A tryptophan on one of the target's strands, flanked at the site by a phenylalanine, offered this nanobody an aromatic patch to sit against. The target was a DUF6504 domain-containing protein from a Bacillota bacterium, possibly just one domain of it. All structures and outcomes here were predicted by a model, and none was checked in the lab.

Target sequence: MKVRQRQIEVLLDQQGEPASFSWPGQREVVAEIIDKWWEGGRWWAGEGEMIVYRLLTRRGGLYEIHFHSGEGTWWLDRVFD

Starting nanobody: QVQLAESGGGLVQPGGSLRLSCSASGGIYYFLLMGWYRQAPGKQRELVASIQIANPKYTNYADSVKGRFTISRDNVEKRVYLEMNNLKPEDTAVYYCNAKRFGEDYWGQGTQVTVSS

Predicted structure:
């Protein structure tokens, strides 16, 4: 089931990686970063326009979120299952 | 090739104030987390303050500076600031801007802060 892109709030650990995220009325705590990659951006400068994370949460959910570097915003892209 | 540039260091008397500024060449929204570290001679570099760029209400401070220092970012997406009040001789150090993205650290050149009579 795909979720329409929704801006979310992400809390980071001290290494700058996602530790938890929320959307109205719900909080998810990250148990594991399954994968991360970037999409778009200036390849000659080693930059991605979006940093995408695939996350497993403590409740067992699998999510994809991204950081939009140009706007400084976080987005929920997909909820698996 | 993103570069951080610091300004605002200097010599100040105990009890005085300074405001440090850090700019990023591609704008601050390139980064997930920004902050300030400091290093006095013979000591390890230590975190002073950090701020989540996307959520600037989420800040972190070293215990030694809580209530005296404030980290913030501007609304035009160019700079992160460290406002340092009630400065003490033990705050004397080189202060470095730090930024984090995709598990990597970016550092400024450092700016000297000296608190002395």
């Amino acid at each position: 089931m795909k979720v329409r892109q929704r801006q979310i709030e992400v809390l980071l650990d001290q290494q700058g990686e996602p530790a938890s995220f929320s959307w109205p009325g719900q909080r998810e705590v990250v148990a594991e970063i399954i994968d991360k990659w970037w999409e778009g951006g200036r390849w000659w400068a080693g930059e991605g326009e979006m940093i995408v994370y695939r996350l497993l949460t403590r409740r067992g959910g699998l999510y994809e979120i991204h950081f939009h570097s140009g706007e400084g915003t976080w987005w929920l892209d997909r909820v698996f299952d | 090739q993103v570069q951080l540039a610091e300004s605002g260091g200097g010599l100040v008397q105990p009890g005085g104030s300074l405001r440090l500024s850090c700019s990023a060449s591609g704008g601050i929204y390139y980064f997930l987390l920004m902050g300030w570290y400091r290093q006095a001679p013979g000591k390890q570099r230590e975190l002073v303050a950090s701020i989540q760029i996307a959520n600037p209400k989420y800040t972190n401070y070293a215990d030694s500076v809580k209530g005296r220092f404030t980290i913030s970012r501007d609304n035009v997406e160019k700079r992160v600031y460290l406002e340092m009040n009630n400065l003490k001789p033990e705050d004397t150090a080189v202060y470095y801007c730090n930024a984090k993205r995709f598990g990597e650290d970016y550092w400024g050149q450092g700016t000297q802060v000296t608190v002395s009579s």

Numbering is sequential along each chain and follows no antibody scheme. At the start, the binder's CDR1 set Leu32 against target Trp74 and Phe67. CDR2 lay along target Glu9 to Leu12, while CDR3 reached target Gln15, Lys36 to Trp38, Ile51 and Ser69. Each trial was compared with the working design, meaning the best one so far.

## Trial 1: L32Y and R101N

Together, L32Y and R101N gave a far poorer predicted binder and were dropped. Binder Leu32 had rested on target Phe67 and Trp74, while binder Arg101 had touched target Ile51 and hydrogen-bonded to Ser69. The variant could not be placed reliably. A hydroxyl in a greasy patch or a shorter reach from CDR3 might have been responsible.

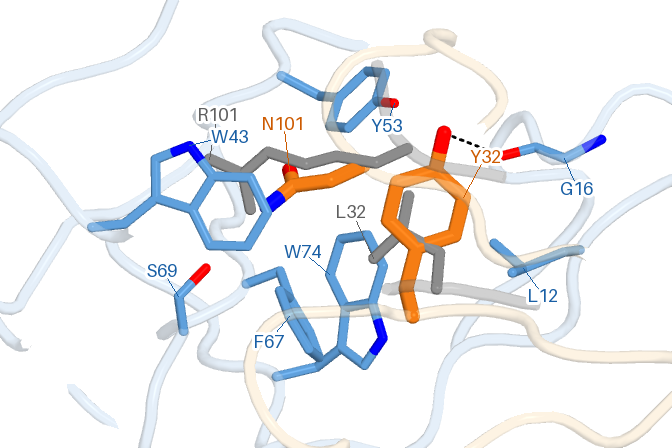
L32Y and R101N, with old side chains gray, new ones orange and target residues blue, including Phe67, Ser69 and Trp74. These views use one predicted model apiece and draw its polar contacts as dashes; the text follows the consensus of the predictions, so the two can differ.

## Trial 2: F31L and L33F

With F31L and L33F in CDR1, the nanobody was expected to be a much weaker binder. Its Phe31 had only grazed target Phe67, whereas its Leu33 had lain against target Gly16. No dependable pose emerged. Packing against glycine means approaching the backbone, where a rigid ring may not have fitted.

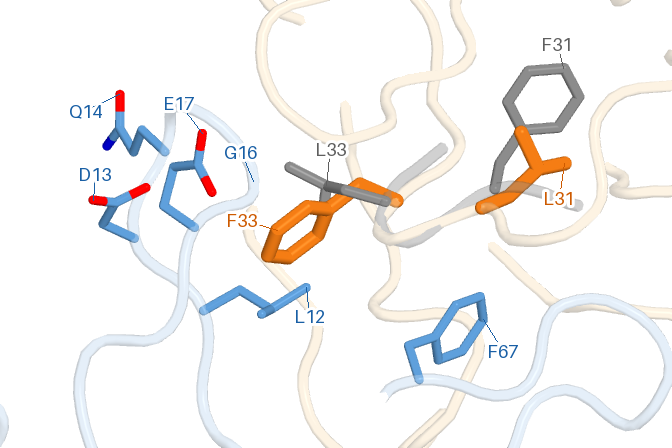
F31L and L33F laid onto the earlier pose, near target Leu12, Gly16 and Phe67.

## Trial 3: Q52E and Y58N

The CDR2 swaps Q52E and Y58N made a far poorer predicted binder, with no trustworthy pose. Binder Gln52 had hydrogen-bonded to the backbone of target Val10 and Leu12. Binder Tyr58 had bonded to target Glu9 and covered Leu11. Glutamate lacks glutamine's donor group and would bring negative charge near Glu9, while asparagine lacks tyrosine's reach, so either could have hurt.

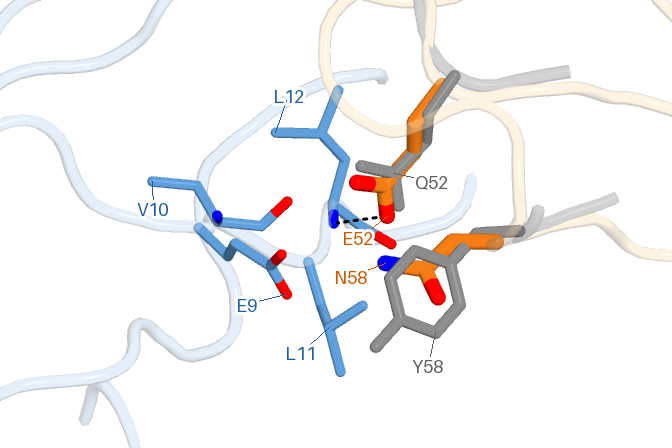
Q52E and Y58N beside target Glu9, Val10, Leu11 and Leu12.

## Trial 4: N55K and Y58G

A weaker binder was expected from N55K with Y58G. Binder Asn55 had touched target Glu9 and hydrogen-bonded to the Val10 backbone, and glycine removed the whole ring of binder Tyr58. The new pose was uncertain, but a loosened hold on that target strand was a plausible cause.

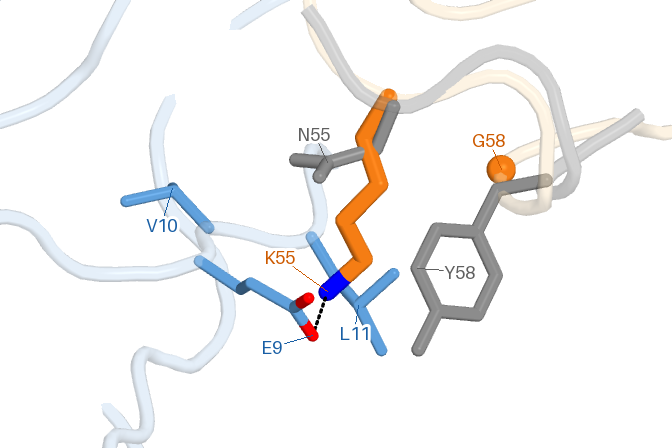
N55K and Y58G with target Glu9, Val10 and Leu11.

## Trial 5: L32I

L32I alone produced a far poorer predicted binder. Leucine had nestled against target Phe67 and Trp74, but its isomer yielded no convincing complex. Since size and greasiness hardly changed, shape was the likely problem: isoleucine branches right beside the backbone.

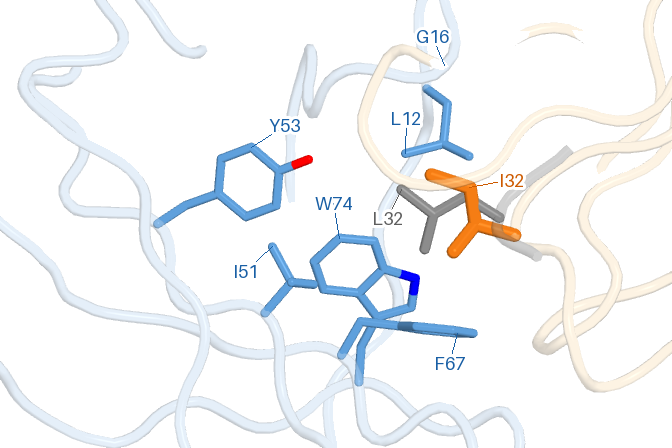
L32I facing target Ile51, Tyr53, Phe67 and Trp74.

## Trial 6: Y30G and F102M

Y30G with F102M gave a better predicted binder, which became the working design. Binder Tyr30 had brushed target Phe67 and Ser69, and glycine brushed only Ser69. Binder Met102 kept the phenylalanine's contacts with target Lys36, Trp37, Trp38 and Ile51.

Elsewhere, binder Leu32 gained target Tyr53, and binder Arg101 shifted from target Ile51 to Trp38. A more flexible CDR1 or a pliable methionine may have eased the fit, but neither swap was tested alone.

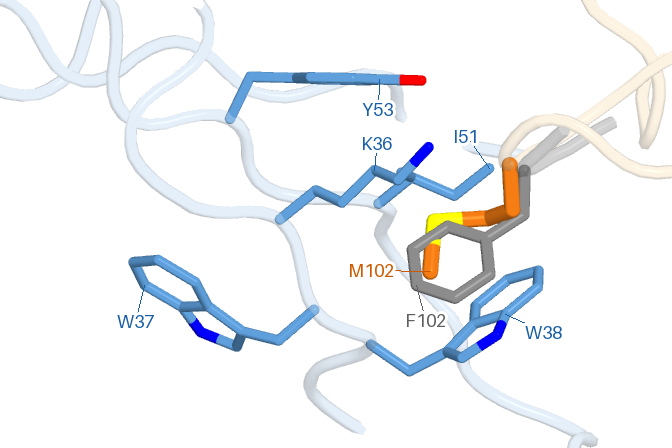
F102M against target Lys36, Trp37, Trp38 and Ile51.

## Trial 7: K100S

The K100S variant was expected to be a weaker binder and was set aside. Lysine had lain against target Gln15, which serine scarcely reached, and the backbone hydrogen bond from binder Gly103 to target Glu17 disappeared. New contacts from the binder's N-terminus to target Trp43 and Trp44 apparently did not compensate.

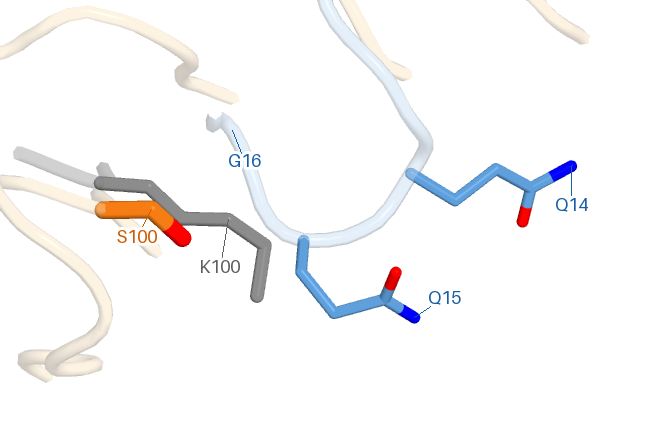
K100S beside target Gln14, Gln15 and Gly16.

## Trial 8: K100W

K100W made a far poorer predicted binder. Lysine's contact with target Gln15 gave way to a complex that could not be modelled with confidence. Taken with the serine result, this suggested that the target loop suited a long, slender side chain, although both swaps also removed a positive charge.

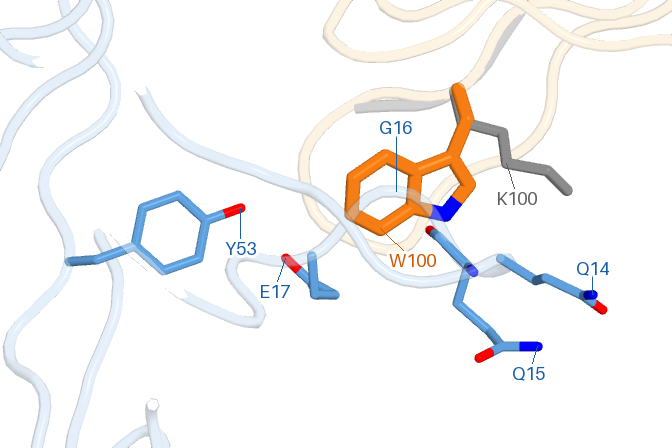
K100W laid onto the earlier pose, near target Gln15, Glu17 and Tyr53.

## Trial 9: G30P and L32F

G30P and L32F left predicted binding about the same and were not kept. Binder Pro30 made only glancing contacts, while binder Phe32 added target Ile51 to Tyr53, Phe67 and Trp74. However, binder Gln52 lost both hydrogen bonds to the target backbone and its contact with Leu11. Extra packing in CDR1 may have been offset in CDR2.

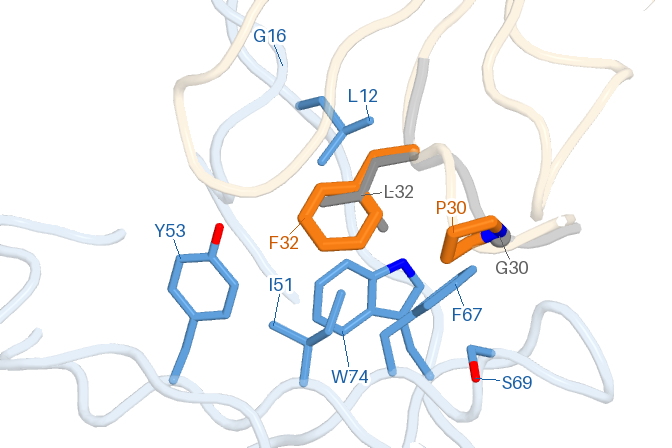
G30P and L32F with target Ile51, Tyr53, Phe67, Ser69 and Trp74.

## Trial 10: R101F and G103R

Combining R101F and G103R in CDR3 was expected to give a much weaker binder. Binder Phe101 kept target Trp38 and added Ile51 and Ser69. Binder Arg103 merely skimmed target Lys36, without glycine's backbone bond to Glu17, and binder Leu32 lost target Tyr53. The loop may have needed glycine's flexibility or the arginine at 101 more than added packing.

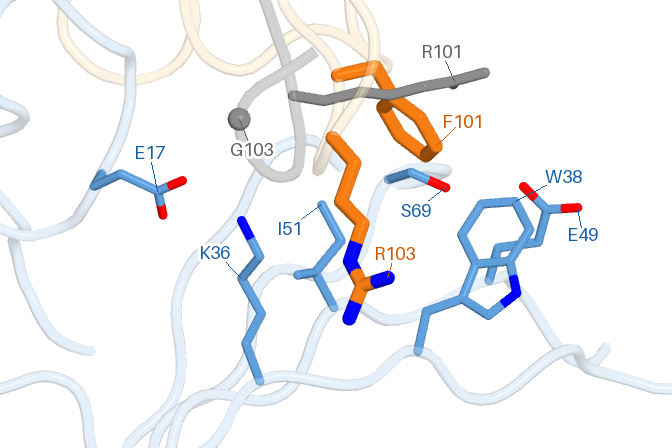
R101F and G103R among target Glu17, Lys36, Trp38, Ile51 and Ser69.

## Trial 11: Q52I and K100S

Q52I plus K100S yielded a far poorer predicted binder that lacked a credible pose. K100S alone had done less damage, which implicated the swap at binder position 52 as well. Isoleucine's side chain could not replace glutamine's hydrogen bonds to target Val10 and Leu12.

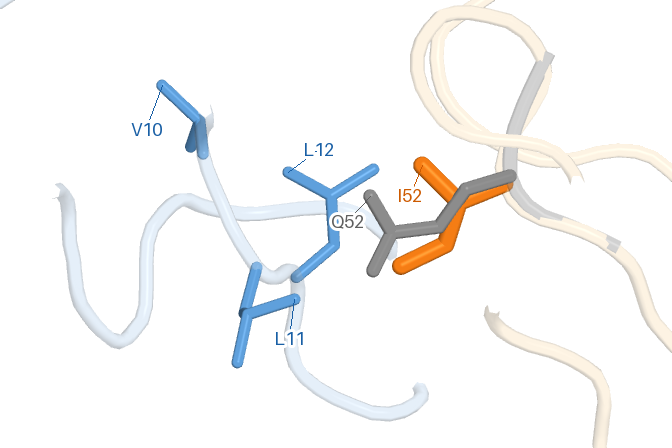
Q52I laid onto the earlier pose beside target Val10, Leu11 and Leu12.

## Trial 12: Y58W and R101K

After Y58W and R101K, the nanobody was expected to be a far weaker binder. Its Trp58 still hydrogen-bonded to target Glu9 and covered Leu11, losing only the packing against Glu9. Its Lys101 touched target Trp38 as arginine had. These small contact changes did not explain so large a drop.

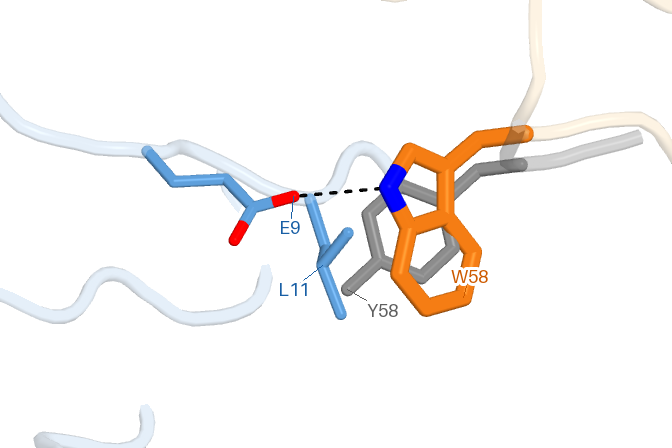
Y58W next to target Glu9 and Leu11.

## Trial 13: L33V

On its own, L33V gave a poorer predicted binder. Leucine had reached target Gln14 and Gly16, whereas the shorter valine met Leu12. Binder Gln52 also lost both bonds to the target backbone, suggesting that trimming CDR1 had altered how CDR2 was seated.

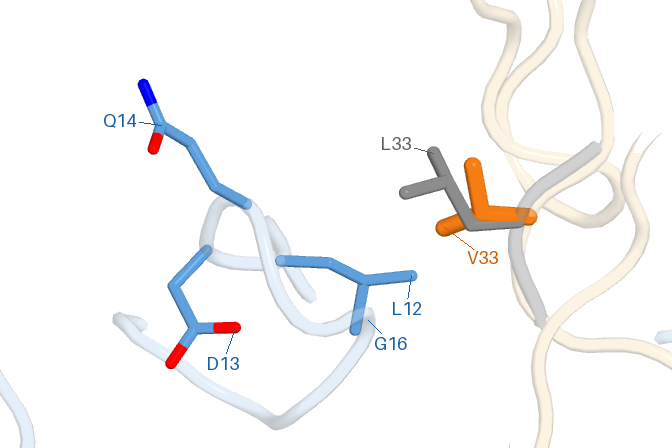
L33V with target Leu12, Asp13, Gln14 and Gly16.

## Trial 14: L33Y and N55R

A far poorer predicted binder came from L33Y with N55R, and its placement was unresolved. Binder Asn55 had by then been only in light contact with target Glu9 and Val10, while binder Leu33 sat against target Gln14 and Gly16. As in trial 2, a ring at 33 may have crowded that loop, though the second swap again clouded the cause.

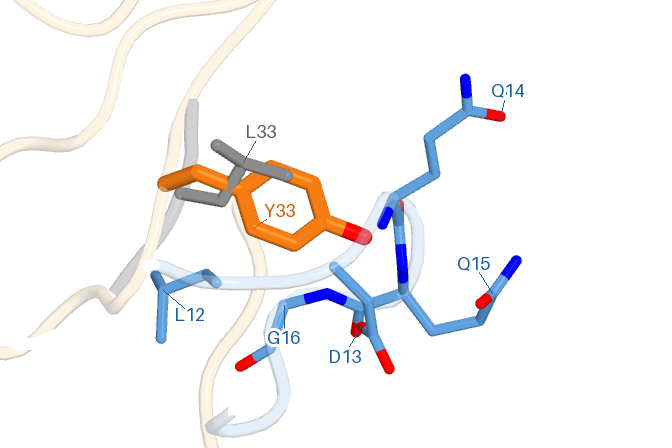
L33Y laid onto the earlier pose along target Leu12 to Gly16.

## Trial 15: K57R

K57R was expected to bind about as well as the working design, so lysine stayed. Both side chains formed a salt bridge with target Glu9, and either positive group seemed adequate there.

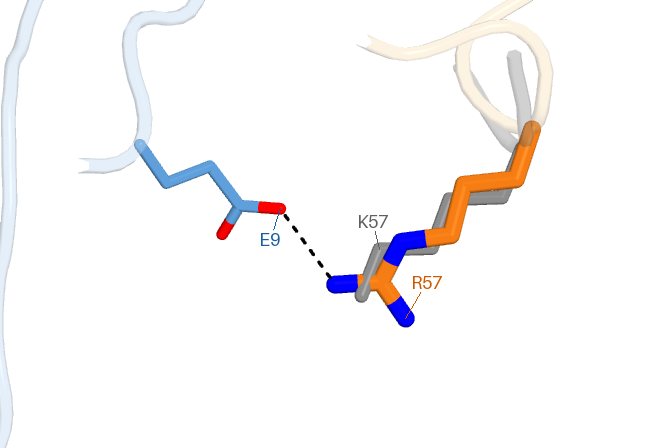
K57R opposite target Glu9.

## Trial 16: F31L

F31L by itself made a better predicted binder and was carried forward. Phenylalanine had grazed target Phe67, and leucine made no lasting contact, so the benefit was probably indirect. Binder Tyr29 gained target Ser69, binder Leu47 gained target Gln14, and binder Arg101 bonded to the backbone of target Gly46.

Meanwhile, binder Leu32 lost target Tyr53, and binder Gly103 lost its bond to target Glu17. The outcome pointed toward L33F as the trouble in trial 2, albeit in a different background.

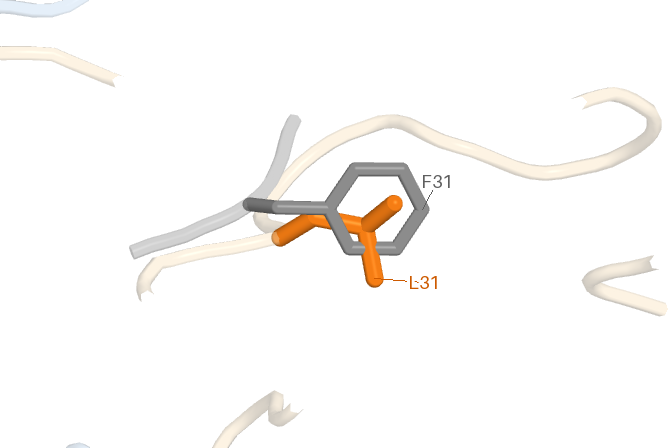
F31L, with no target residue close enough to be drawn.

## Trial 17: L33V and K100N

L33V and K100N were expected to make a much weaker binder, and no reliable pose was found. Binder Leu33 and Lys100 had both leaned on the target loop from Gln14 to Gly16. Shortening either had already hurt, so shortening both plausibly left that loop unsupported.

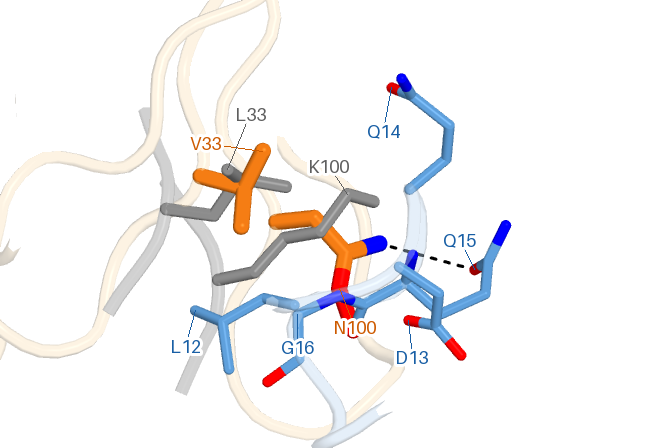
L33V and K100N along target Leu12 to Gly16.

## Trial 18: L31F and L32P

L31F with L32P was expected to be a stronger binder, and both swaps were kept. The restored binder Phe31 brushed target Phe67, and binder Pro32 retained leucine's contacts with target Ile51, Phe67 and Trp74. Binder Gly30 gained a backbone-to-backbone hydrogen bond with target Ser69, and binder Gly103 recovered its bond to target Glu17. Binder Tyr29 moved from target Ser69 to Glu71, while binder Leu47 and Ala54 lost target Gln14 and Phe67, respectively.

This variant differed from the trial 6 design only by L32P, so proline accounted for the gain over that design. Its ring may have held CDR1 in a shape suited to backbone pairing.

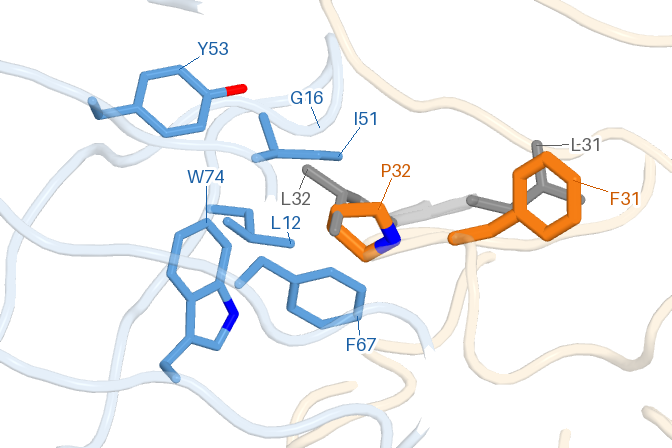
L31F and L32P near target Ile51, Tyr53, Phe67 and Trp74.

## What the predictions favored

The best design came from trial 18 and carried Y30G, L32P and F102M. It was a far better predicted binder than the start, with a confidently modelled interface.

Final sequence: QVQLAESGGGLVQPGGSLRLSCSASGGIYGFPLMGWYRQAPGKQRELVASIQIANPKYTNYADSVKGRFTISRDNVEKRVYLEMNNLKPEDTAVYYCNAKRMGEDYWGQGTQVTVSS

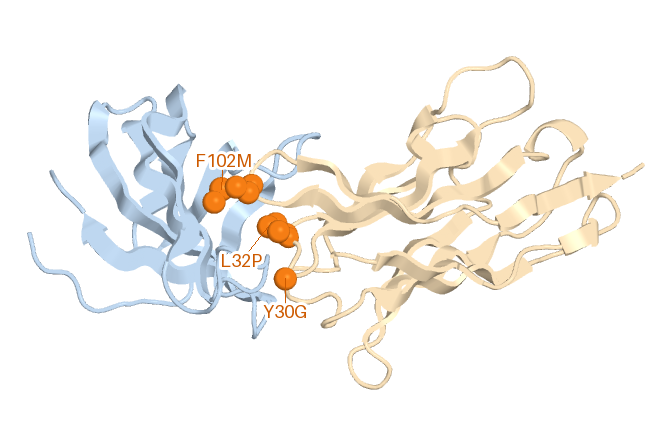
The whole final complex, with the target pale blue, the binder pale orange and side chains that differ from the start as orange spheres.

In the binder's CDR1, the predictions favored proline at 32 against target Ile51, Phe67 and Trp74, and leucine at 33 against target Leu12 and Gly16. In CDR2, they favored glutamine at 52 to bond with the target backbone, tyrosine at 58 over target Glu9 and Leu11, and lysine or arginine at 57 to pair with Glu9.

In CDR3, the preferred arrangement had a long lysine at 100 on target Gln15, arginine at 101 on target Trp38, and glycine at 103 bonding to target Glu17. Methionine at 102 covered the hydrophobic surface around target Trp37, Trp38 and Ile51, though its predicted benefit could not be separated from that of glycine at binder position 30.

The clearest things to avoid in the binder were isoleucine at 32, valine at 33, and serine or tryptophan at 100. Paired swaps also argued, less directly, against aromatic rings at 33 and against replacing Gln52, Tyr58, Arg101 or Gly103. Overall, the predictions favored snug packing that left the hydrogen bonds to the target's backbone in place.